Changing a minibinder against 8-oxo-dGTP diphosphatase

The target is 8-oxo-dGTP diphosphatase from Desulfuromonas thiophila.

Target sequence: MREPLAQTTVRPARQVSAAILLRDNQLLLARRLPRQGLGGYWELPGGKCETGETPAACLRRELAEELCISARIGACFSRTFHRYPRGLICTHSLFVASYHGQLLLREHDQLAWVAIPRLLDYRLTAANVPIVQRLQAWWRQSG

Starting binder: MSLKEKILEILKKKKETSSMDFNEEEMDLLEQLAQELDDKSFKIFDKFQQAIIQKKPKEFFETLEKLFEELKK

Structure prediction before any mutation:
């Protein structure tokens, strides 16, 4: 008797870092380019960690590459898991404690500073929705 | 101890202490669990995760119990 063919191969979670960059009660969101996967969706700036790279080092590198800023990465805000058809991602959402440089678009077509209560008005990627919901909950309790 | 046994101990402790807080070591174990769960069990895990994210204590403990029972199988 053979086991069912529906059994999936489990792969290690892909590690991703995402920025919680706040200014004046607003969060920075970036819109993915139209021709990318999930084009037109908004996301927290960030990206995949390279082998051996900590989430903080990853985020610092990605912010330099995507937005041309040099950032000091602060505390981890959240760690969330999103299952998609062929794998799992683990997103490390990290506060940006400070940065210098001017925000320049390199890999997105739009930036927006979005008031915390309005974040879900934006078409966010599915992996970022829980992060934003947690940020809204955190904001309400801090406020 | 197996991964499942470690997770069951964590869930029992959270219930006993009425805590929704997970440290990095506990999150590492939850990540390993998330990687191993089939689709049915991941749906249970995801509801558990969403209750934590949304800061809903009643839903957290309800989903914790469901996850606990699923892992005991």
């Amino acid at each position: 008797m053979r086991e069912p063919l529906a059994q999936t191969t489990v792969r290690p979670a892909r590690q991703v870092s995402a920025a919680i960059l706040l200014r004046d009660n607003q969060l920075l969101l970036a819109r993915r380019l139209p021709r990318q996967g999930l084009g037109g969706y908004w996301e927290l700036p960030g990206g995949k960690c390279e082998t051996g790279e900590t989430p903080a080092a990853c985020l610092r590198r990605e912010l330099a590459e995507e937005l041309c800023i040099s950032a000091r990465i602060g505390a981890c805000f959240s760690r969330t898991f999103h299952r998609y058809p062929r794998g799992l991602i683990c997103t490390h959402s990290l506060f940006v404690a400070s940065y210098h440089g001017q925000l320049l678009l390199r890999e997105h077509d739009q930036l927006a500073w979005v008031a915390i209560p309005r974040l879900l008005d934006y078409r966010l990627t599915a992996a970022n929705v829980p992060i934003v919901q947690r940020l809204q909950a955190w904001w309400r309790q801090s406020g | 101890m197996s991964l499942k046994e470690k997770i069951l101990e964590i869930l029992k402790k959270k219930k006993e202490t009425s805590s929704m807080d997970f440290n990095e070591e506990e999150m590492d174990l939850l990540e390993q669990l998330a990687q191993e769960l089939d689709d049915k069990s991941f749906k249970i895990f995801d509801k558990f995760q969403q209750a934590i994210i949304q800061k809903k204590p009643k839903e957290f403990f309800e989903t914790l119990e469901k996850l606990f029972e699923e892992l005991k199988k």

Every structure and binding effect described here is computed, and none has been measured.

Q: Assume the binder's second helix receives glutamate in place of Asp28 and phenylalanine in place of Gln35. Is binding predicted to drop?

A: Yes, it is predicted to drop sharply. Asp28 forms a salt bridge with the target's Arg79, and Gln35 rests against the target's Pro12 and Ala13. The mutant has no reliable modelled placement, and either change could be responsible. The starting binder remains the working design, which is replaced only when a mutant improves on it.

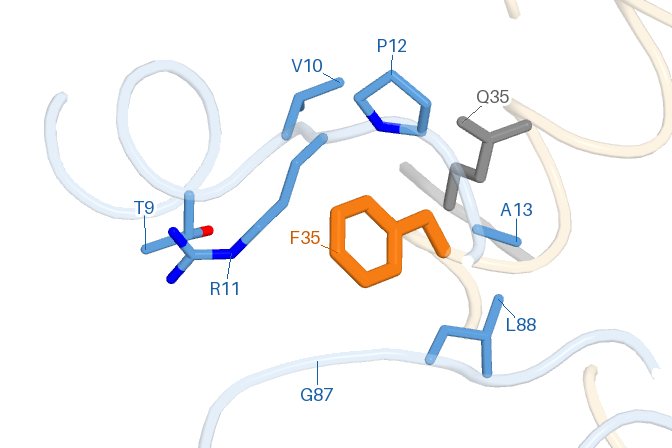
Phenylalanine in place of Gln35 near target Pro12 and Ala13, with the old side chain gray, the new one orange and target residues blue. Here and below, any dashes link polar atoms that lie close in one sampled model; the text counts only contacts that most of the models share.

Q: Does tryptophan in place of Leu30, in the second helix, cost us any predicted binding?

A: Yes, a great deal. Both side chains only graze the target's Phe81, so the contacts do not explain the loss.

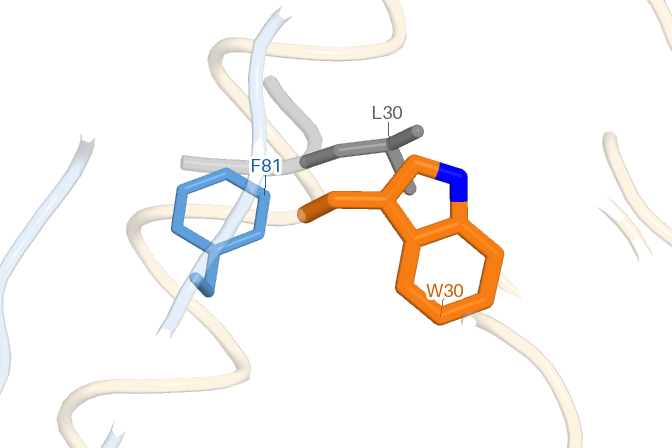
Tryptophan in place of Leu30, with target Phe81.

Q: Can you tell me how predicted binding shifts, if at all, with aspartate in place of Glu31?

A: It shifts far downward. From the second helix, Glu31 lies against the target's Ala13, Phe81 and Cys90, hydrogen bonds to its Gln15 and pairs with its Arg79. The mutant cannot be placed with confidence. Aspartate keeps the charge but is one carbon shorter, which suggests that reach matters here.

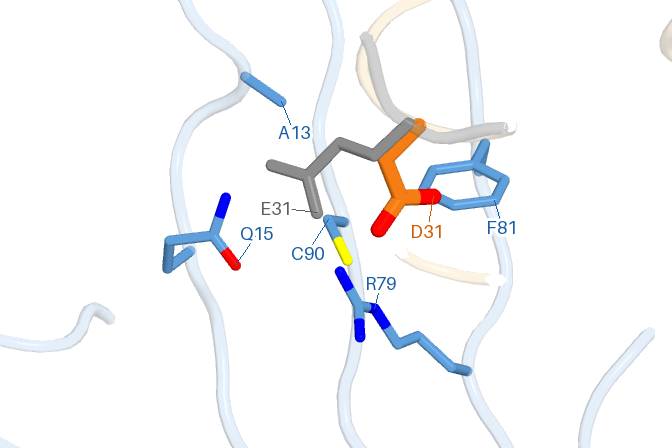
Aspartate in place of Glu31, overlaid on the working design's pose, with target Gln15, Arg79 and Phe81.

Q: Suppose we put serine in place of Asp28. Is binding expected to fall?

A: Yes, it is expected to fall a long way. Short, neutral serine only brushes the target's Arg79. The binder's Glu24 picks up a salt bridge to that arginine, but apparently cannot make up for the one lost.

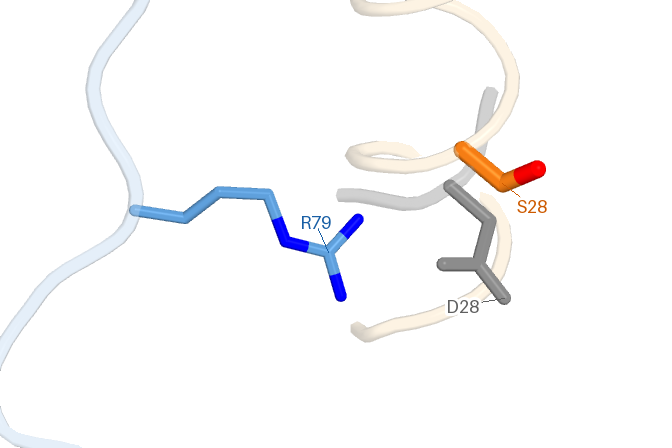
Serine in place of Asp28, with target Arg79.

Q: Is there a predicted cost to threonine in place of Phe45, in the third helix?

A: Yes, a heavy one. Phe45 packs against the target's Phe81, and with threonine the binder's position becomes uncertain. A small polar side chain probably cannot replace the broad nonpolar contact between two rings.

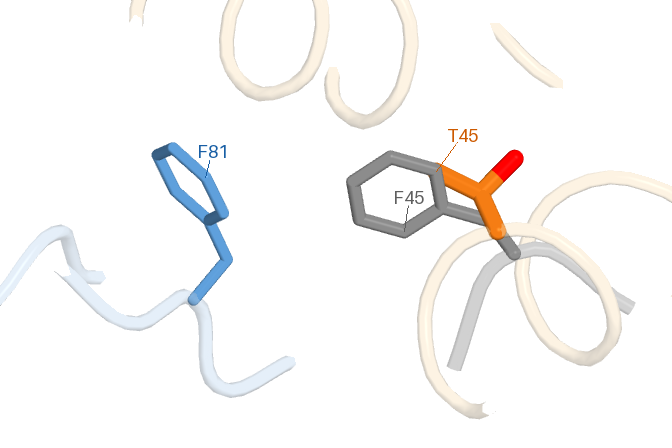
Threonine in place of Phe45, overlaid on the working design's pose, with target Phe81.

Q: How does computed binding shift, if at all, with serine in place of Asp28 and asparagine in place of the loop residue Lys55?

A: It shifts steeply downward. Lys55 sits near the target's Arg134, a like charge, whereas neutral asparagine just skims the target's Gln141. Ser28 again loses the bridge to target Arg79, and the binder's Glu24 again forms one. Removing the likely repulsion does not rescue the serine change.

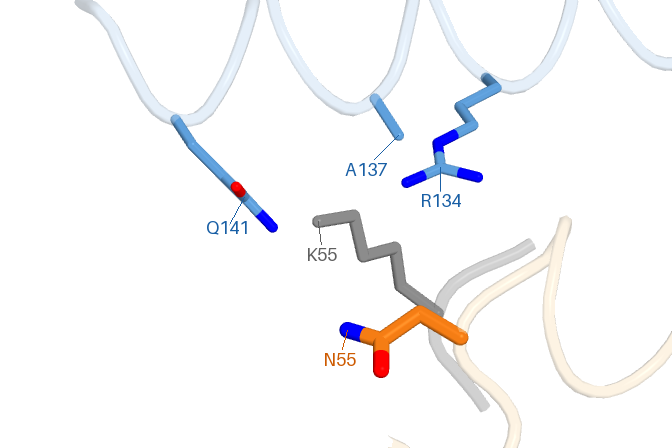
Asparagine in place of Lys55, with target Arg134, Ala137 and Gln141.

Q: Assume glycine goes in place of both Gln35 and Glu36, late in the second helix. Is binding predicted to drop?

A: No, it is predicted to stay about level. Gln35's packing on the target's Pro12 and Ala13 gives way to faint contacts with its Val10, Arg11, Arg83 and Leu88. Position 36 hardly meets the target either way. Both side chains seem dispensable, but with no gain the working design stays.

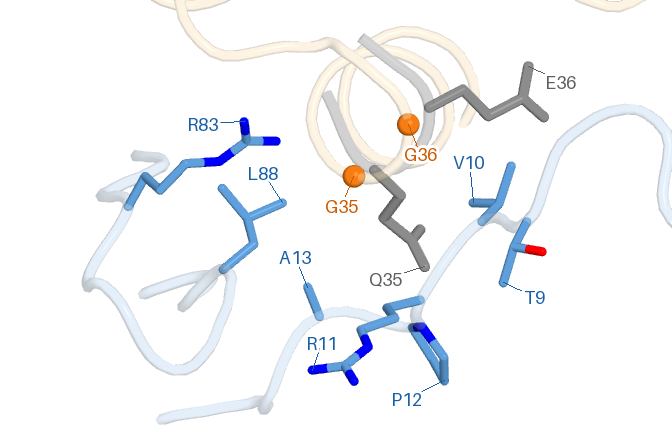
Glycine in place of Gln35 and Glu36, with target Val10, Pro12 and Ala13.

Q: Do leucine in place of Glu31 and serine in place of Ala34 cost us anything in modelled binding?

A: Yes, much of it is lost, and no dependable pose emerges. Leucine cannot make Glu31's polar bonds to the target's Gln15 and Arg79. Serine adds a hydroxyl where Ala34 packs on the target's Leu88 and hydrogen bonds through its backbone to target Arg83. The two effects cannot be separated.

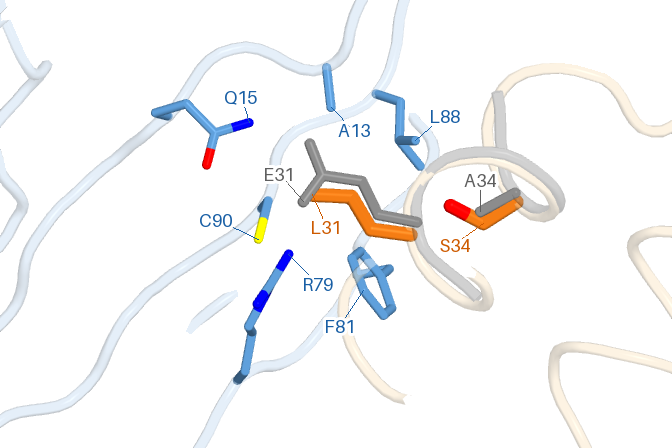
Leucine in place of Glu31 and serine in place of Ala34, overlaid on the working design's pose, with target Gln15, Arg79 and Leu88.

Q: Could you say how predicted binding shifts, if at all, with tryptophan in place of Phe42, in the third helix?

A: It shifts upward. Phe42 lies against the target's Arg83 and Leu88. Tryptophan keeps both and also reaches the target's Phe81 and His82, so its larger ring probably covers this stretch of strand more fully. This mutant becomes the working design.

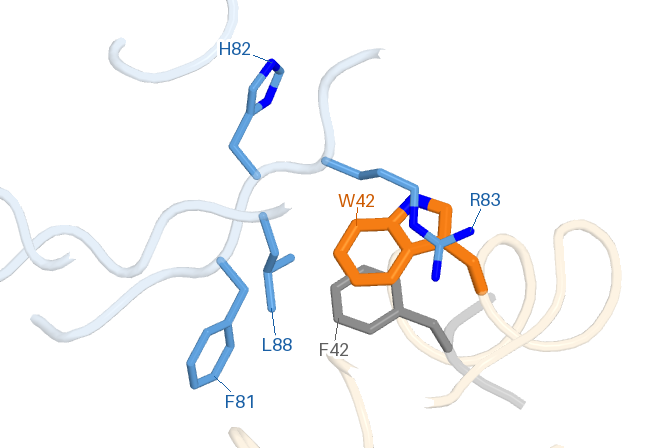
Tryptophan in place of Phe42, with target Phe81, His82, Arg83 and Leu88.

Q: Suppose we now put aspartate in place of Trp42. Is binding expected to drop?

A: Yes, it is expected to drop greatly, and the mutant has no trustworthy placement. An acid might seem to suit the target's Arg83, but this site appears to need a broad ring that can also lie against target Phe81 and Leu88.

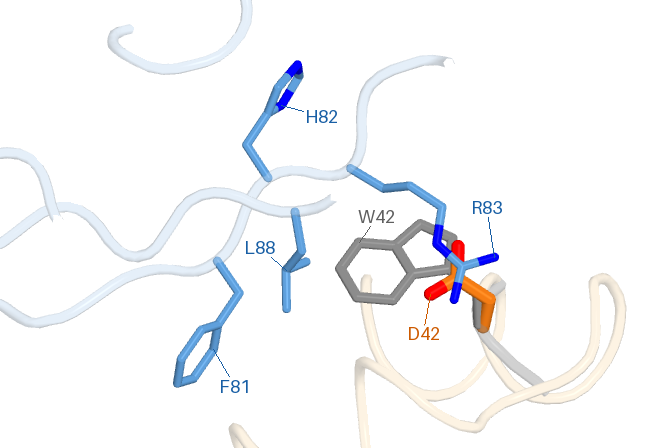
Aspartate in place of Trp42, overlaid on the working design's pose, with target Phe81, His82, Arg83 and Leu88.

Q: Do tryptophan in place of Glu31 and serine in place of Ile52 cost us any predicted binding?

A: No, predicted binding improves. Tryptophan gives up the bonds to the target's Gln15 and Arg79, keeps the packing on its Ala13, Phe81 and Cys90, and adds its Leu88 and Ile89. The binder's Leu30 now settles against target Phe81, while its Gln35 leaves target Pro12. Position 52, in the third helix, makes no lasting target contact either way. Wider nonpolar packing is a plausible cause, though neither change is tested alone. Both enter the working design.

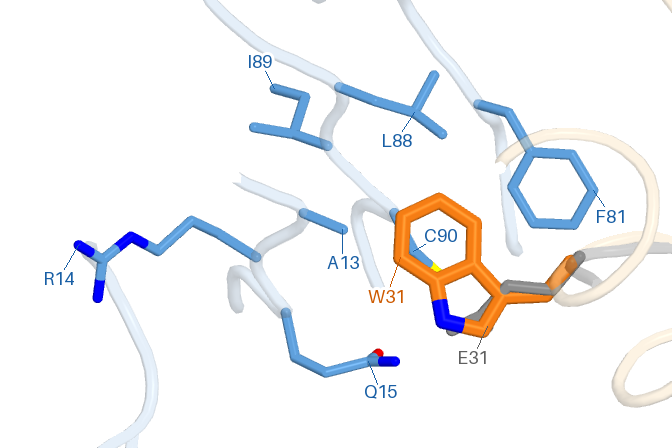
Tryptophan in place of Glu31, with target Ala13, Phe81, Leu88, Ile89 and Cys90.

Q: How does modelled binding shift, if at all, with methionine in place of Trp31 and glycine in place of Gln49?

A: It shifts far downward, with no reliable pose. Methionine lacks tryptophan's flat surface. Glycine removes a third-helix side chain that both packs on the target's Phe81 and hydrogen bonds to that residue's backbone, and it may also loosen the helix. Either change could account for the result.

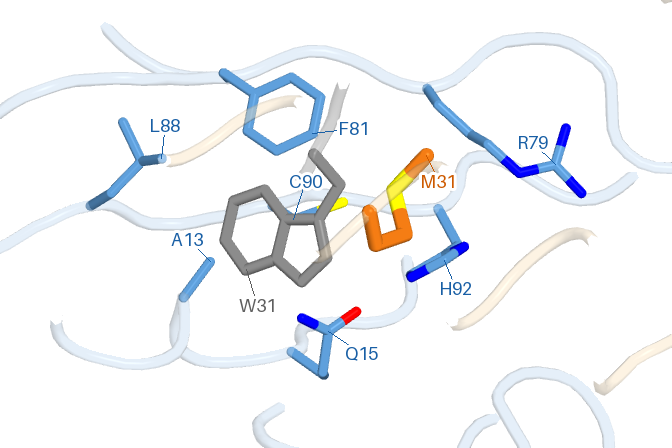
Methionine in place of Trp31, with target Ala13, Phe81, Leu88 and Cys90.

Q: Assume tyrosine is introduced in place of Leu37, in the loop after the second helix. Is binding predicted to drop?

A: Yes, it is predicted to drop sharply, and the binder's placement is left in doubt. Leu37 hydrogen bonds to the target's Arg83 through its backbone, which tyrosine could also do, so the contacts offer no clear explanation.

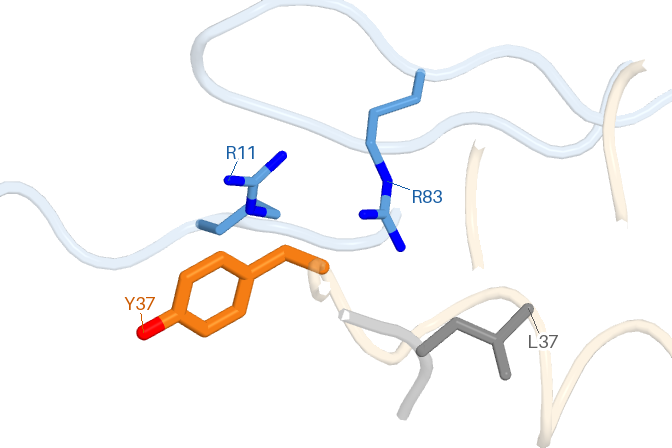
Tyrosine in place of Leu37, overlaid on the working design's pose, with target Arg11 and Arg83.

Q: Does tryptophan in place of Asp39, early in the third helix, carry a cost in computed binding?

A: Yes, a large one. Asp39 forms a salt bridge with the target's Arg83, and the mutant finds no convincing pose. A bulky neutral ring is probably a poor substitute for that charge pair.

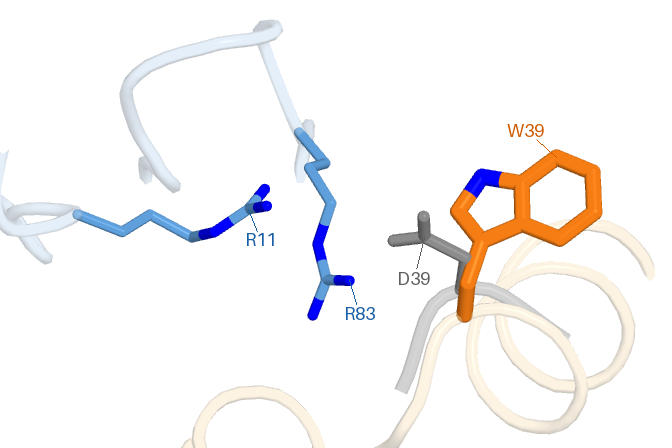
Tryptophan in place of Asp39, overlaid on the working design's pose, with target Arg11 and Arg83.

Q: Can you tell me how predicted binding shifts, if at all, with proline in place of Asp28?

A: It shifts steeply downward, and the pose is uncertain. Like serine, proline has no charge to offer the target's Arg79. It also lacks a backbone amide hydrogen and may distort the second helix.

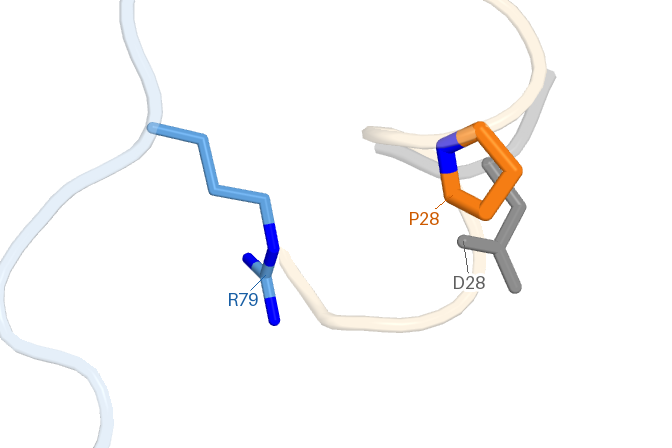
Proline in place of Asp28, with target Arg79.

Q: Suppose we put alanine in place of Ile53, in the third helix. Is binding expected to fall?

A: Yes, it is expected to fall, though less severely than in the other losses. Ile53 packs on the target's Thr80 and Arg134, while alanine keeps only Arg134. The binder's Gln50 and Gln54 also lose their hold on target Pro130, although its Glu24 gains a backbone hydrogen bond to target Arg79. Isoleucine's bulk probably helps seat this end of the helix.

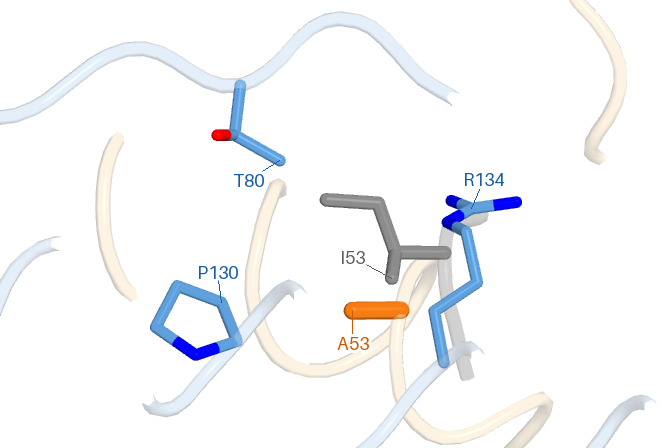
Alanine in place of Ile53, with target Thr80, Pro130 and Arg134.

Q: Do glutamate in place of Trp31 and tryptophan in place of Leu37 cost us anything in predicted binding?

A: Yes, a great deal. Glutamate regains its bonds to the target's Gln15 and Arg79 but does not reach its Leu88 or Ile89. Trp37 keeps the backbone bond to target Arg83. Elsewhere, the binder's Leu30 leaves target Phe81, its Gln54 leaves Pro130, its Gln35 trades Leu88 for Pro12, and its Ala34 regains Leu88. Lost packing may contribute, but so may the loop change, since tyrosine there also fares badly.

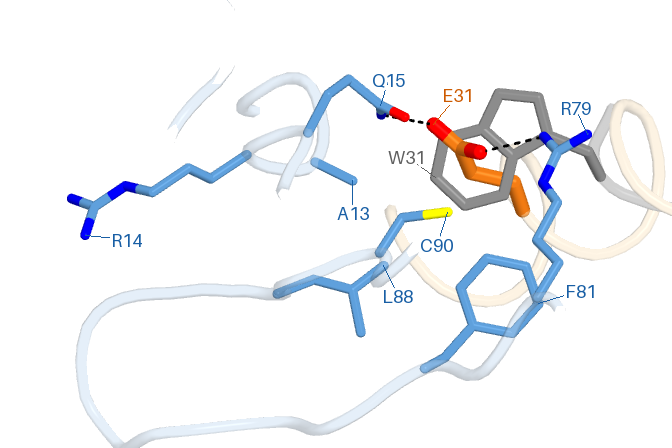
Glutamate in place of Trp31, with target Gln15, Arg79, Phe81 and Leu88.

The best design overall carries tryptophan in place of Glu31, tryptophan in place of Phe42 and serine in place of Ile52. It is predicted to bind far better than the starting binder, and its interface is modelled with confidence.

Final binder: MSLKEKILEILKKKKETSSMDFNEEEMDLLWQLAQELDDKSWKIFDKFQQASIQKKPKEFFETLEKLFEELKK

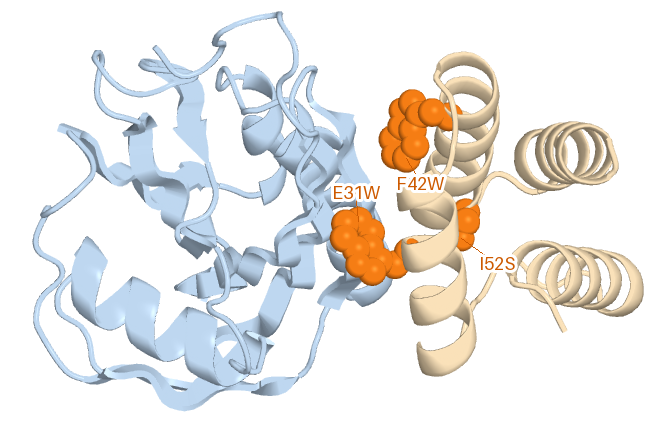
The whole final complex, with the target pale blue, the binder pale orange and the side chains that differ from the start as orange spheres.

The predictions favor a binder that covers the target's strands around Phe81 and Leu88 with large aromatic side chains: tryptophan at 42, phenylalanine at 45 and, with its credit shared with Ser52, tryptophan at 31. The binder's Met27, Leu30 and Gln49 also gather around target Phe81. On either side, the predictions favor aspartate at 28 for the target's Arg79 and at 39 for its Arg83, which also bonds to the binder's backbone at 34 and 37. A bulky nonpolar residue at 53 suits the target's Thr80 and Arg134, while positions 35 and 36 tolerate glycine in the starting binder.

The predictions argue against removing either aspartate's charge, shortening Glu31 to aspartate, and putting small side chains at 42, 45 or 53. They also argue against adding rings indiscriminately, since tryptophan at 30 or 39 and tyrosine at 37 each bring a large predicted loss.